# Tuning a minibinder against a DUF1415 protein

The starting design is a 71-residue minibinder with three helices. Its middle helix lies across the target, a DUF1415 domain-containing protein from Bacteroidota, with the other helices making contact on either side. All structures and binding changes here come from computer prediction, and none is measured at the bench.

Target sequence: MINQEQTIINQTINWIKQVVIGCNFCPFAAKALSIKNNIRFNVVFANNNVSIDELILSELKYLSEHEDIETSFTLFPDSYESFEDFLDLVEESEIILEEEGYEGIIQIASFHPKYCFEGSHDEDPANYTNRSIYPMLHFLREESIEKIRIHYDDLESIPQRNIQYAQEKGLNYMSLLRASCIQQS

Starting binder: LLELLKKLVAIFPSHIFAQYLIKRALREAKAAYENLENYPPEERAEIEREYREVLAIYEQYERVMAGRRSQ

Co-folded model of the target and the binder:
Amino acid sequence: MINQEQTIINQTINWIKQVVIGCNFCPFAAKALSIKNNIRFNVVFANNNVSIDELILSELKYLSEHEDIETSFTLFPDSYESFEDFLDLVEESEIILEEEGYEGIIQIASFHPKYCFEGSHDEDPANYTNRSIYPMLHFLREESIEKIRIHYDDLESIPQRNIQYAQEKGLNYMSLLRASCIQQS
Amino acid sequence: LLELLKKLVAIFPSHIFAQYLIKRALREAKAAYENLENYPPEERAEIEREYREVLAIYEQYERVMAGRRSQ
């Protein structure tokens, strides 16, 4: 029970380091982690008394008001286990983002243990670009995305490369790499 | 821009750069279209055409993202 929240955060950091950065799936992730103490993690347990709408709005406000925080992750270790339920959360988060005036300022990226891209199947290794340890929302500043984007001349090659890399490594490799991030040492 | 957006939707629409660029392009094209009378008359047809093309790309993007919900 002690350190449960920190264990969840550490597992997610392992996943970001070993999968997202280690497989070079996201140019933003490597740069963001190089800036110490600029990342917020928010762990949301199912027994909290705050509505999901209030939680999402609070995180949007937090990132907007705290310029020293580069990016934030909200983790749901014991809720949204169903991918369909998680997609409903994602849709609600986008509605709140637009209605509360954060469109053009903050972007929300989604990750889930059972993530499956449109037109894909569960055994496609390419799904592992988004198969986090826990259901997760990543709040990014659009300003930060643009600062990184302008250095890339061939933007479509990034997702093409990610898919090819994951498929060349194969399902067993990607599955074991992700599973190793859960391991505590 | 439009050719890049079409490629991004076709390849990997949930990638952060694809998501960012598609949404930004729609916001900008919509803003120009909603202020059409502020532009010279000879430019208005092109502004409307661009808005319609970006909107079509955005609608394709939404269908792809909604497909994850429909399984």

On the middle helix, the binder's Ile16, Phe17 and Tyr20 meet a largely nonpolar target surface that includes Phe28, Pro27 and Ile145, while its Lys23, Arg24 and Arg27 pair with target glutamates. The first helix lies by the target's Glu156 and Pro159, and the third reaches the target's Leu87 and Glu118.

Each trial mutates the template, meaning the best design so far, and is compared with it.

## Trial 1: Ile11→Thr + Phe12→His

Tighter or looser binding after Ile11→Thr + Phe12→His?

Prediction: Neither, really.

At the end of the first helix, Ile11 rests against the target's Pro159 and Gln160, which the smaller threonine only grazes. In the following loop, His12 keeps the phenylalanine's contacts with the target's Phe117 and Pro159, reaches Ile163 and hydrogen-bonds to Thr129. A gain may be offsetting a loss. The starting design remains the template.

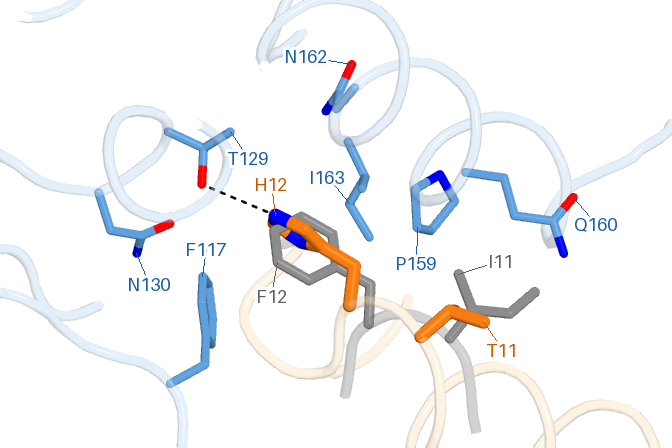
Ile11→Thr + Phe12→His near the target's Phe117, Thr129, Pro159 and Gln160, with old side chains gray, new ones orange and target residues blue. These views use one predicted model apiece and draw its polar contacts as dashes; the text goes by what most predictions agree on, which may be fewer bonds.

## Trial 2: Arg68→Met + Arg69→Lys

True or false: Arg68→Met + Arg69→Lys would boost the binder's predicted affinity?

Prediction: True, affinity goes up.

Both positions end the third helix. Arg68 touches the target's Leu87, whereas Met68 settles against Tyr115, Phe117 and Glu118, an aromatic-rich patch that plausibly suits a flexible, nonpolar side chain. Lys69 preserves the salt bridges to the target's Asp88 and Glu91, and the binder's Gln71 gains a hydrogen bond to the backbone of the target's Phe117. The mutations share the credit, and both enter the template.

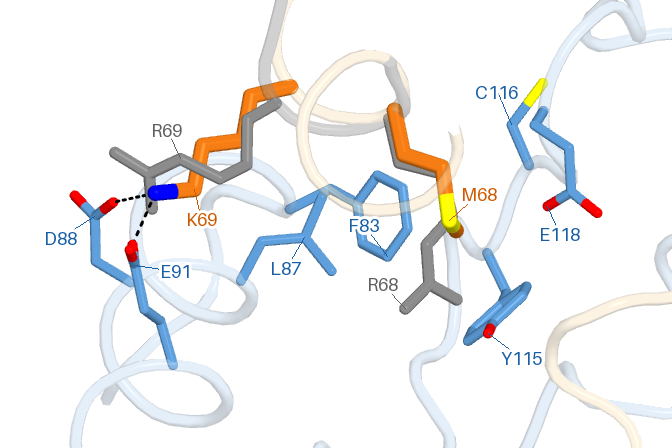
Arg68→Met + Arg69→Lys beside the target's Leu87, Asp88, Glu91, Tyr115 and Glu118.

## Trial 3: Phe17→Arg

Does Phe17→Arg reduce how well the binder is expected to hold the target?

Prediction: Yes, the hold is greatly reduced.

Phe17 sits among the target's Pro27, Ile145, Arg149, Leu155 and Ile158. With arginine there, the binder has no reliable placement. The likely problem is a positive charge pushed into a greasy pocket already bordered by an arginine. Phe17 stays.

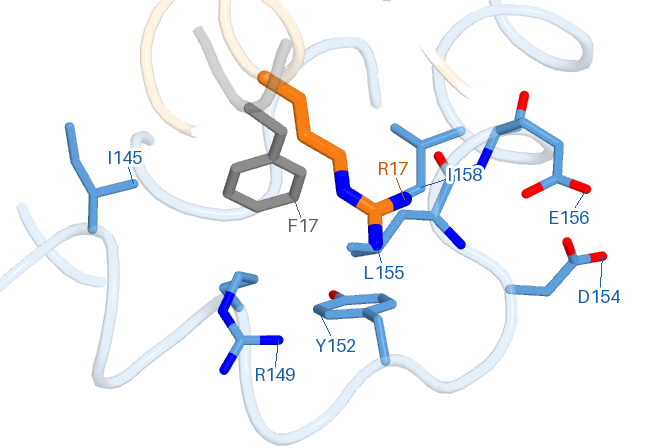
Phe17→Arg, laid onto the template's pose, near the target's Ile145, Arg149, Leu155 and Ile158.

## Trial 4: Phe17→Leu + Tyr58→Leu

Tighter or looser binding after Phe17→Leu + Tyr58→Leu?

Prediction: Looser.

Leu17 still touches the target's Arg149 and Leu155 but loses Pro27, Ile145 and Ile158, suggesting that it underfills the pocket. Position 58, on the third helix, makes no lasting target contact with either side chain, though an effect on the binder's fold cannot be excluded. Neither mutation is kept.

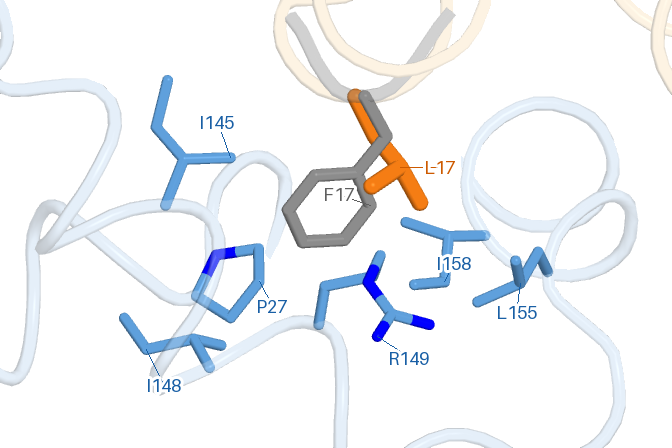
Phe17→Leu among the target's Pro27, Ile145, Arg149, Leu155 and Ile158.

## Trial 5: Lys7→Leu + Tyr20→Glu + Arg24→Leu

True or false: Lys7→Leu + Tyr20→Glu + Arg24→Leu would raise the computed affinity?

Prediction: False; affinity falls sharply.

In the template, Lys7 and Arg24 form salt bridges with the target's Glu156 and Glu146, respectively. Tyr20 lies along the target's Glu142, Ile145, Glu146 and Arg149, hydrogen-bonding to Glu146. The variant has no dependable bound arrangement. Removing positive charges while adding a negative one probably clashes with this acidic surface, but the blame cannot be divided. The template stands.

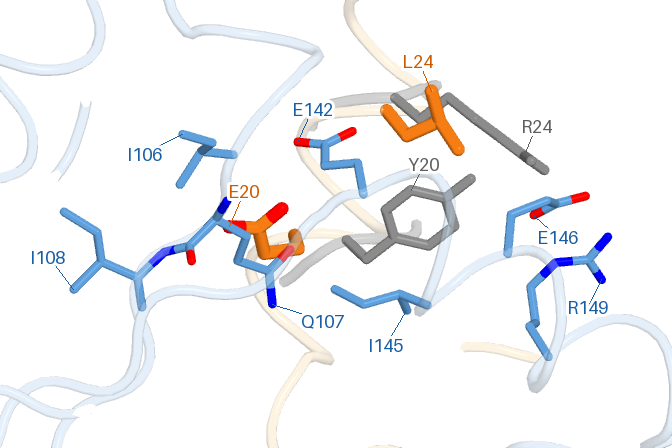
Tyr20→Glu + Arg24→Leu, laid onto the template's pose, by the target's Glu142, Ile145, Glu146 and Arg149.

## Trial 6: Phe12→Leu

Does Phe12→Leu weaken the binder's modelled hold?

Prediction: No, the hold is essentially unaffected.

Leu12 keeps the contacts with the target's Phe117 and Pro159 and gives up the one Phe12 makes with Ile163 in this template. This loop position apparently does not need an aromatic ring. With no clear gain, the template is unchanged.

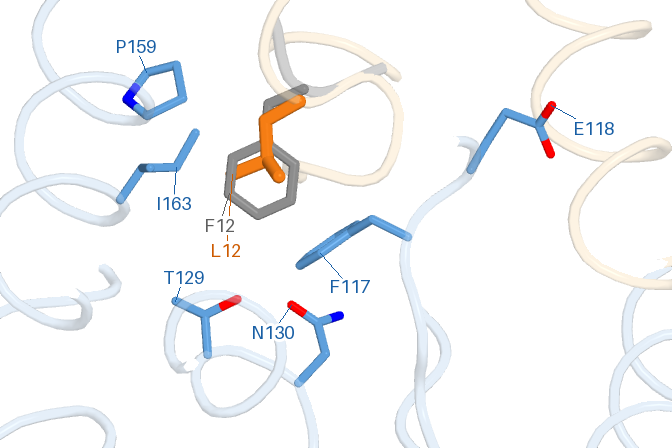
Phe12→Leu near the target's Phe117, Pro159 and Ile163.

## Trial 7: Phe12→Asn

Tighter or looser binding after Phe12→Asn?

Prediction: Tighter.

Asn12 touches the target's Phe117 and Pro159, just as leucine does, and likewise lets go of Ile163. The binder's Gln19 even loses its contacts with the target's Gln107 and Ile108, so the contacts do not explain the gain. Asparagine often suits turns and may favor this loop's shape, but that is conjecture. Asn12 joins the template.

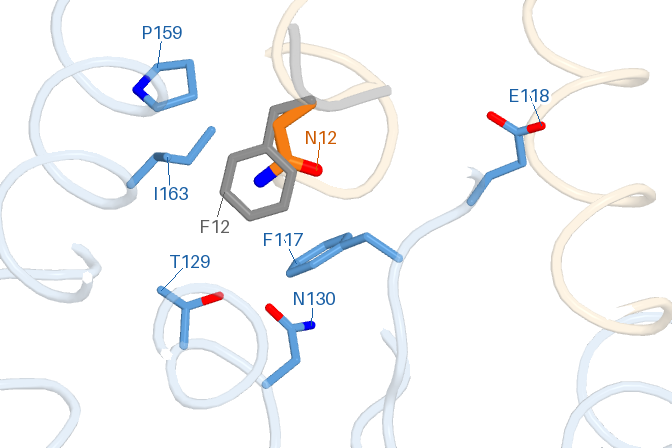
Phe12→Asn near the target's Phe117, Thr129, Asn130 and Pro159.

## Trial 8: Ile11→Val + His15→Ile + Gln71→Ser

True or false: Ile11→Val + His15→Ile + Gln71→Ser would improve the predicted affinity?

Prediction: False; affinity drops a long way.

Val11 retains the target's Pro159 and Gln160 but loses Glu156. In the loop, Ile15 meets the target's Ile158 and Pro159, as histidine does. At the binder's tip, Gln71 hydrogen-bonds to the backbone of the target's Cys116, Phe117 and Gly119, while the shorter serine makes no lasting contact. The binder's Ser14, Val64 and Met68 also lose contacts. Releasing the tip is a plausible cause, though it is not isolated. All three mutations are discarded.

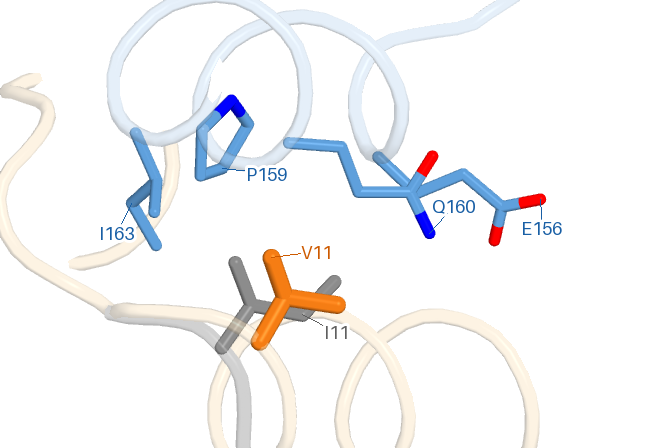
Ile11→Val beside the target's Glu156, Pro159, Gln160 and Ile163.

## Trial 9: Ser14→Val + Ile16→Val + Ala18→Ser

Does Ser14→Val + Ile16→Val + Ala18→Ser reduce the expected hold on the target?

Prediction: No, the hold becomes firmer.

In the loop, position 14 trades a hydrogen bond to the target's Tyr115 for nonpolar contact with Phe117. On the middle helix, position 16 shifts from the target's Phe28 to Cys26, Leu140 and Ile145, keeping its backbone hydrogen bond to Gln107. Ser18 just brushes the target's Pro159, where alanine has no lasting contact.

The binder's His15 also gains a hydrogen bond to the backbone of the target's Phe25. The compact valines may let this segment seat more snugly, but only the trio is tested, and it is carried forward whole.

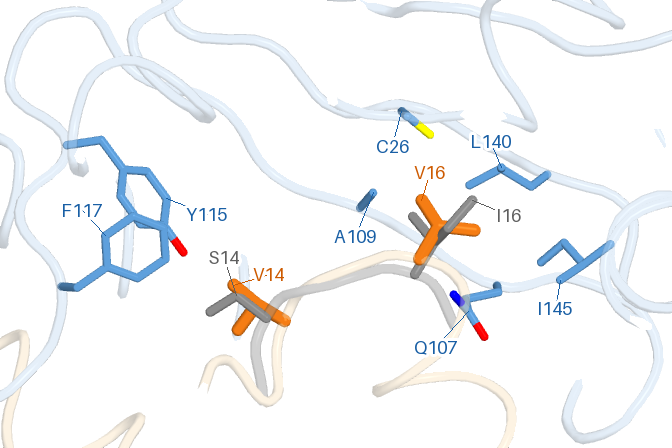
Ser14→Val + Ile16→Val among the target's Cys26, Tyr115, Phe117, Leu140 and Ile145.

## Trial 10: Val14→Glu + Arg27→Lys

Tighter or looser binding after Val14→Glu + Arg27→Lys?

Prediction: Much looser.

Val14 leans on the target's Phe117, while Arg27, on the middle helix, touches the target's Glu103 and Gly104 and forms a salt bridge with Glu142. The variant cannot be placed with confidence. Lysine preserves the charge, so a glutamate against an aromatic ring is the likelier trouble, although lysine's shorter reach could matter too. Neither is adopted.

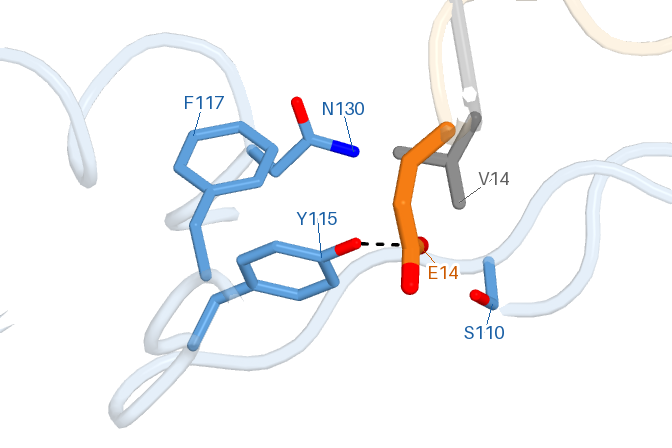
Val14→Glu near the target's Ser110, Tyr115, Phe117 and Asn130.

## Trial 11: Lys7→His + Gln71→Lys

True or false: Lys7→His + Gln71→Lys would boost the modelled affinity?

Prediction: False; affinity goes down steeply.

His7 replaces the salt bridge to the target's Glu156 with a hydrogen bond. Lys71 still touches the target's Glu118 and bonds to the backbone of Ser120, but glutamine's bonds to Cys116, Phe117 and Gly119 vanish. An amide can both donate and accept hydrogen bonds, which may explain why neither lysine nor serine reproduces them. Either mutation could contribute to the loss, and the template keeps Lys7 and Gln71.

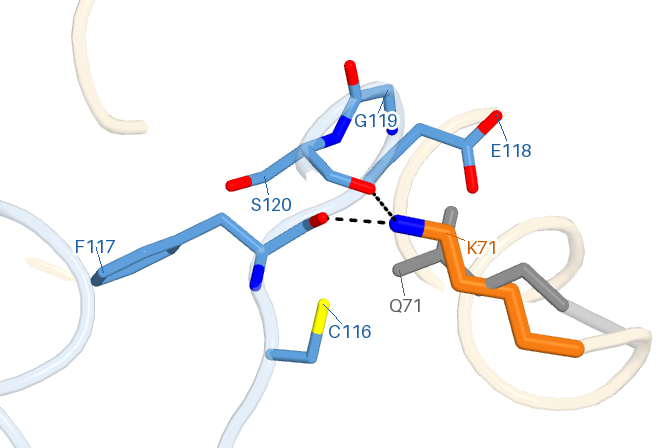
Gln71→Lys against the target loop from Cys116 to Ser120.

## Trial 12: Leu8→Asn + Ile11→Gln + Tyr20→Asn

Does Leu8→Asn + Ile11→Gln + Tyr20→Asn loosen the binder's computed grip?

Prediction: Yes, and by a lot.

Leu8 and Ile11 both rest on the target's Glu156, with Ile11 extending to Pro159 and Gln160. Tyr20 spans the target helix from Glu142 to Arg149. With polar amides in their place, no convincing complex emerges, probably because nonpolar surface is stripped from two helices at once. The template is retained.

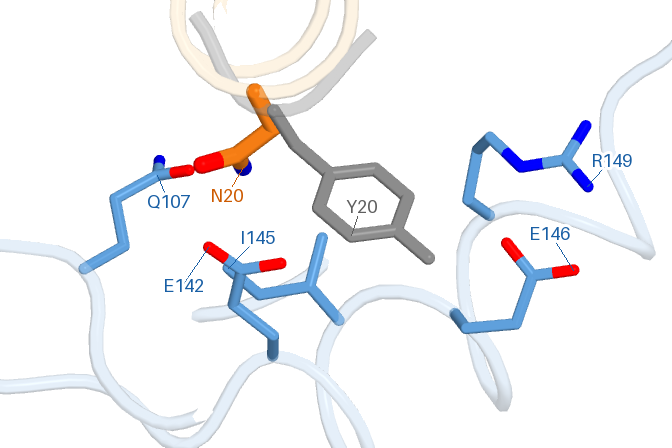
Tyr20→Asn, laid onto the template's pose, by the target's Gln107, Glu142, Ile145, Glu146 and Arg149.

## Trial 13: Val16→Gly + Leu21→Phe

Tighter or looser binding after Val16→Gly + Leu21→Phe?

Prediction: Far looser.

Val16 nestles against the target's Cys26, Leu140 and Ile145, and Leu21 against its Arg149 and Leu155. The variant's position on the target is uncertain. Glycine could leave a cavity and destabilize the middle helix, while phenylalanine could crowd its neighbors. Both mutations are dropped.

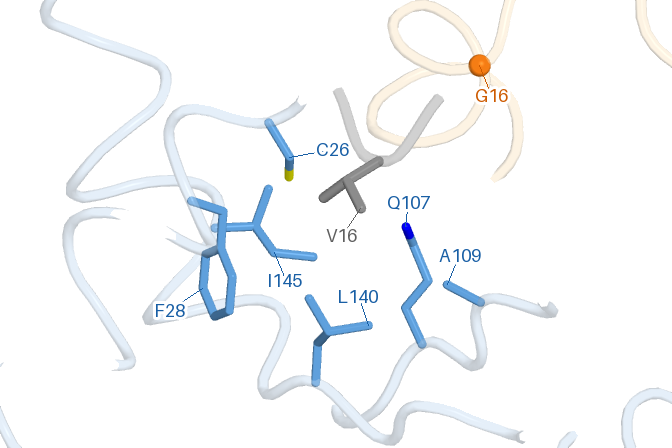
Val16→Gly, laid onto the template's pose, among the target's Cys26, Phe28, Leu140 and Ile145.

## Trial 14: Leu4→Arg + Gln19→Gly

True or false: Leu4→Arg + Gln19→Gly would increase the expected affinity?

Prediction: False; affinity is much lower.

Leu4, on the first helix, touches the target's Glu156. Gln19 lies against the target's Gln107 and hydrogen-bonds to the backbone of Ile108. Although an arginine near a glutamate sounds attractive, this variant finds no trustworthy placement. Glycine removes the side chain at 19 and may weaken the middle helix, but the two effects cannot be separated. The template does not change.

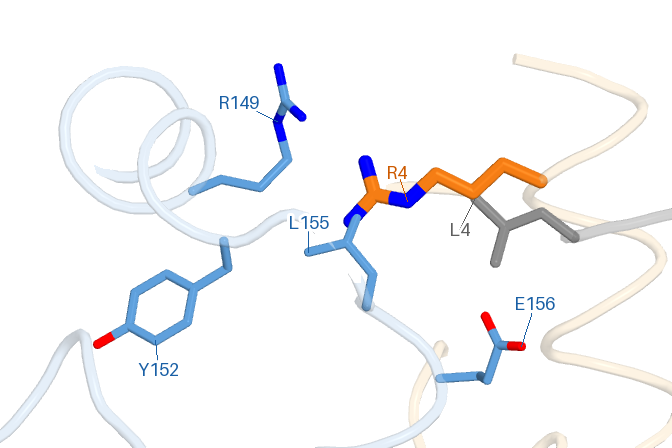
Leu4→Arg, laid onto the template's pose, near the target's Arg149, Tyr152, Leu155 and Glu156.

## Trial 15: Phe17→Met

Does Phe17→Met reduce the binder's predicted hold?

Prediction: Yes, the hold is reduced.

Met17 keeps the target's Ile145, Ile148 and Arg149 but loses Pro27, Tyr152 and Ile158. The binder's Val16 also slips off the target's Cys26. As with leucine, being nonpolar seems insufficient without the ring's breadth. Phe17 is kept.

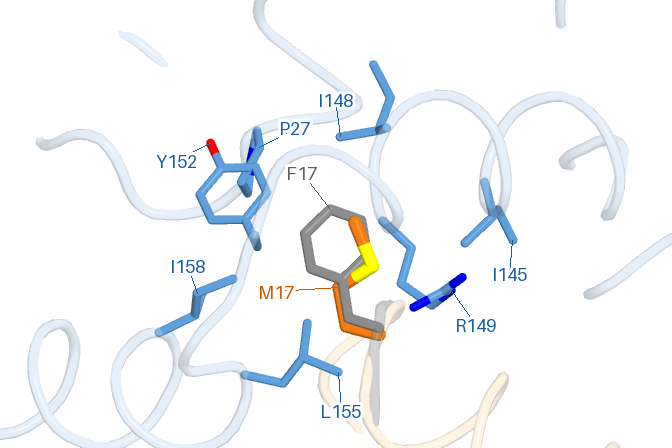
Phe17→Met among the target's Pro27, Ile145, Ile148, Arg149, Tyr152 and Ile158.

## The final design

The best design is the template from trial 9, carrying Phe12→Asn + Ser14→Val + Ile16→Val + Ala18→Ser + Arg68→Met + Arg69→Lys. It is predicted to bind far better than the start, with a confidently modelled interface.

Final binder: LLELLKKLVAINPVHVFSQYLIKRALREAKAAYENLENYPPEERAEIEREYREVLAIYEQYERVMAGMKSQ

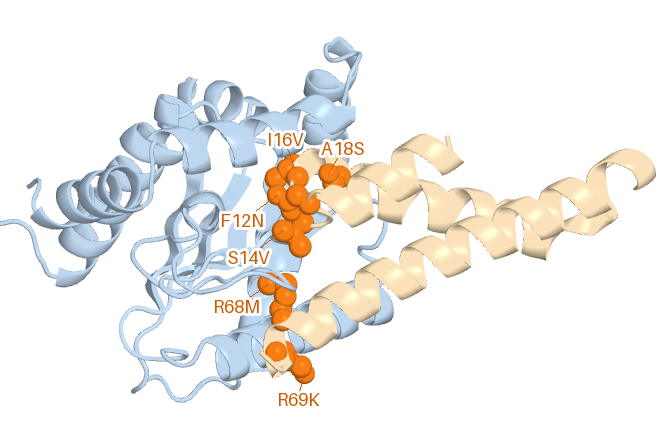
The whole final complex, with the target pale blue, the binder pale orange and side chains that differ from the start as orange spheres.

## What this target wants

The predictions favor a nonpolar center on the binder's middle helix. The clearest case is Phe17, whose ring fills the target pocket around Pro27, Ile145 and Ile158. Beside it, they favor a compact branched residue at 16, Gln19 for bonding to the target's backbone and Tyr20 along the target helix, though these are tested only in combinations.

Around that center, the favored design answers the target's acidic residues with positive charges at 7, 23, 24, 27 and 69. It approaches the target's Phe117 with Asn12, Val14 and Met68, and fastens the same target loop with Gln71. Nonpolar residues at 4, 8 and 11 line the first helix, while position 12 accepts varied chemistry, with asparagine predicted best.

The predictions disfavor a charged or slimmer residue at 17. With less certainty about individual causes, they also disfavor glycine in the middle helix, glutamate at 14 or 20, and replacing Lys7 or Gln71.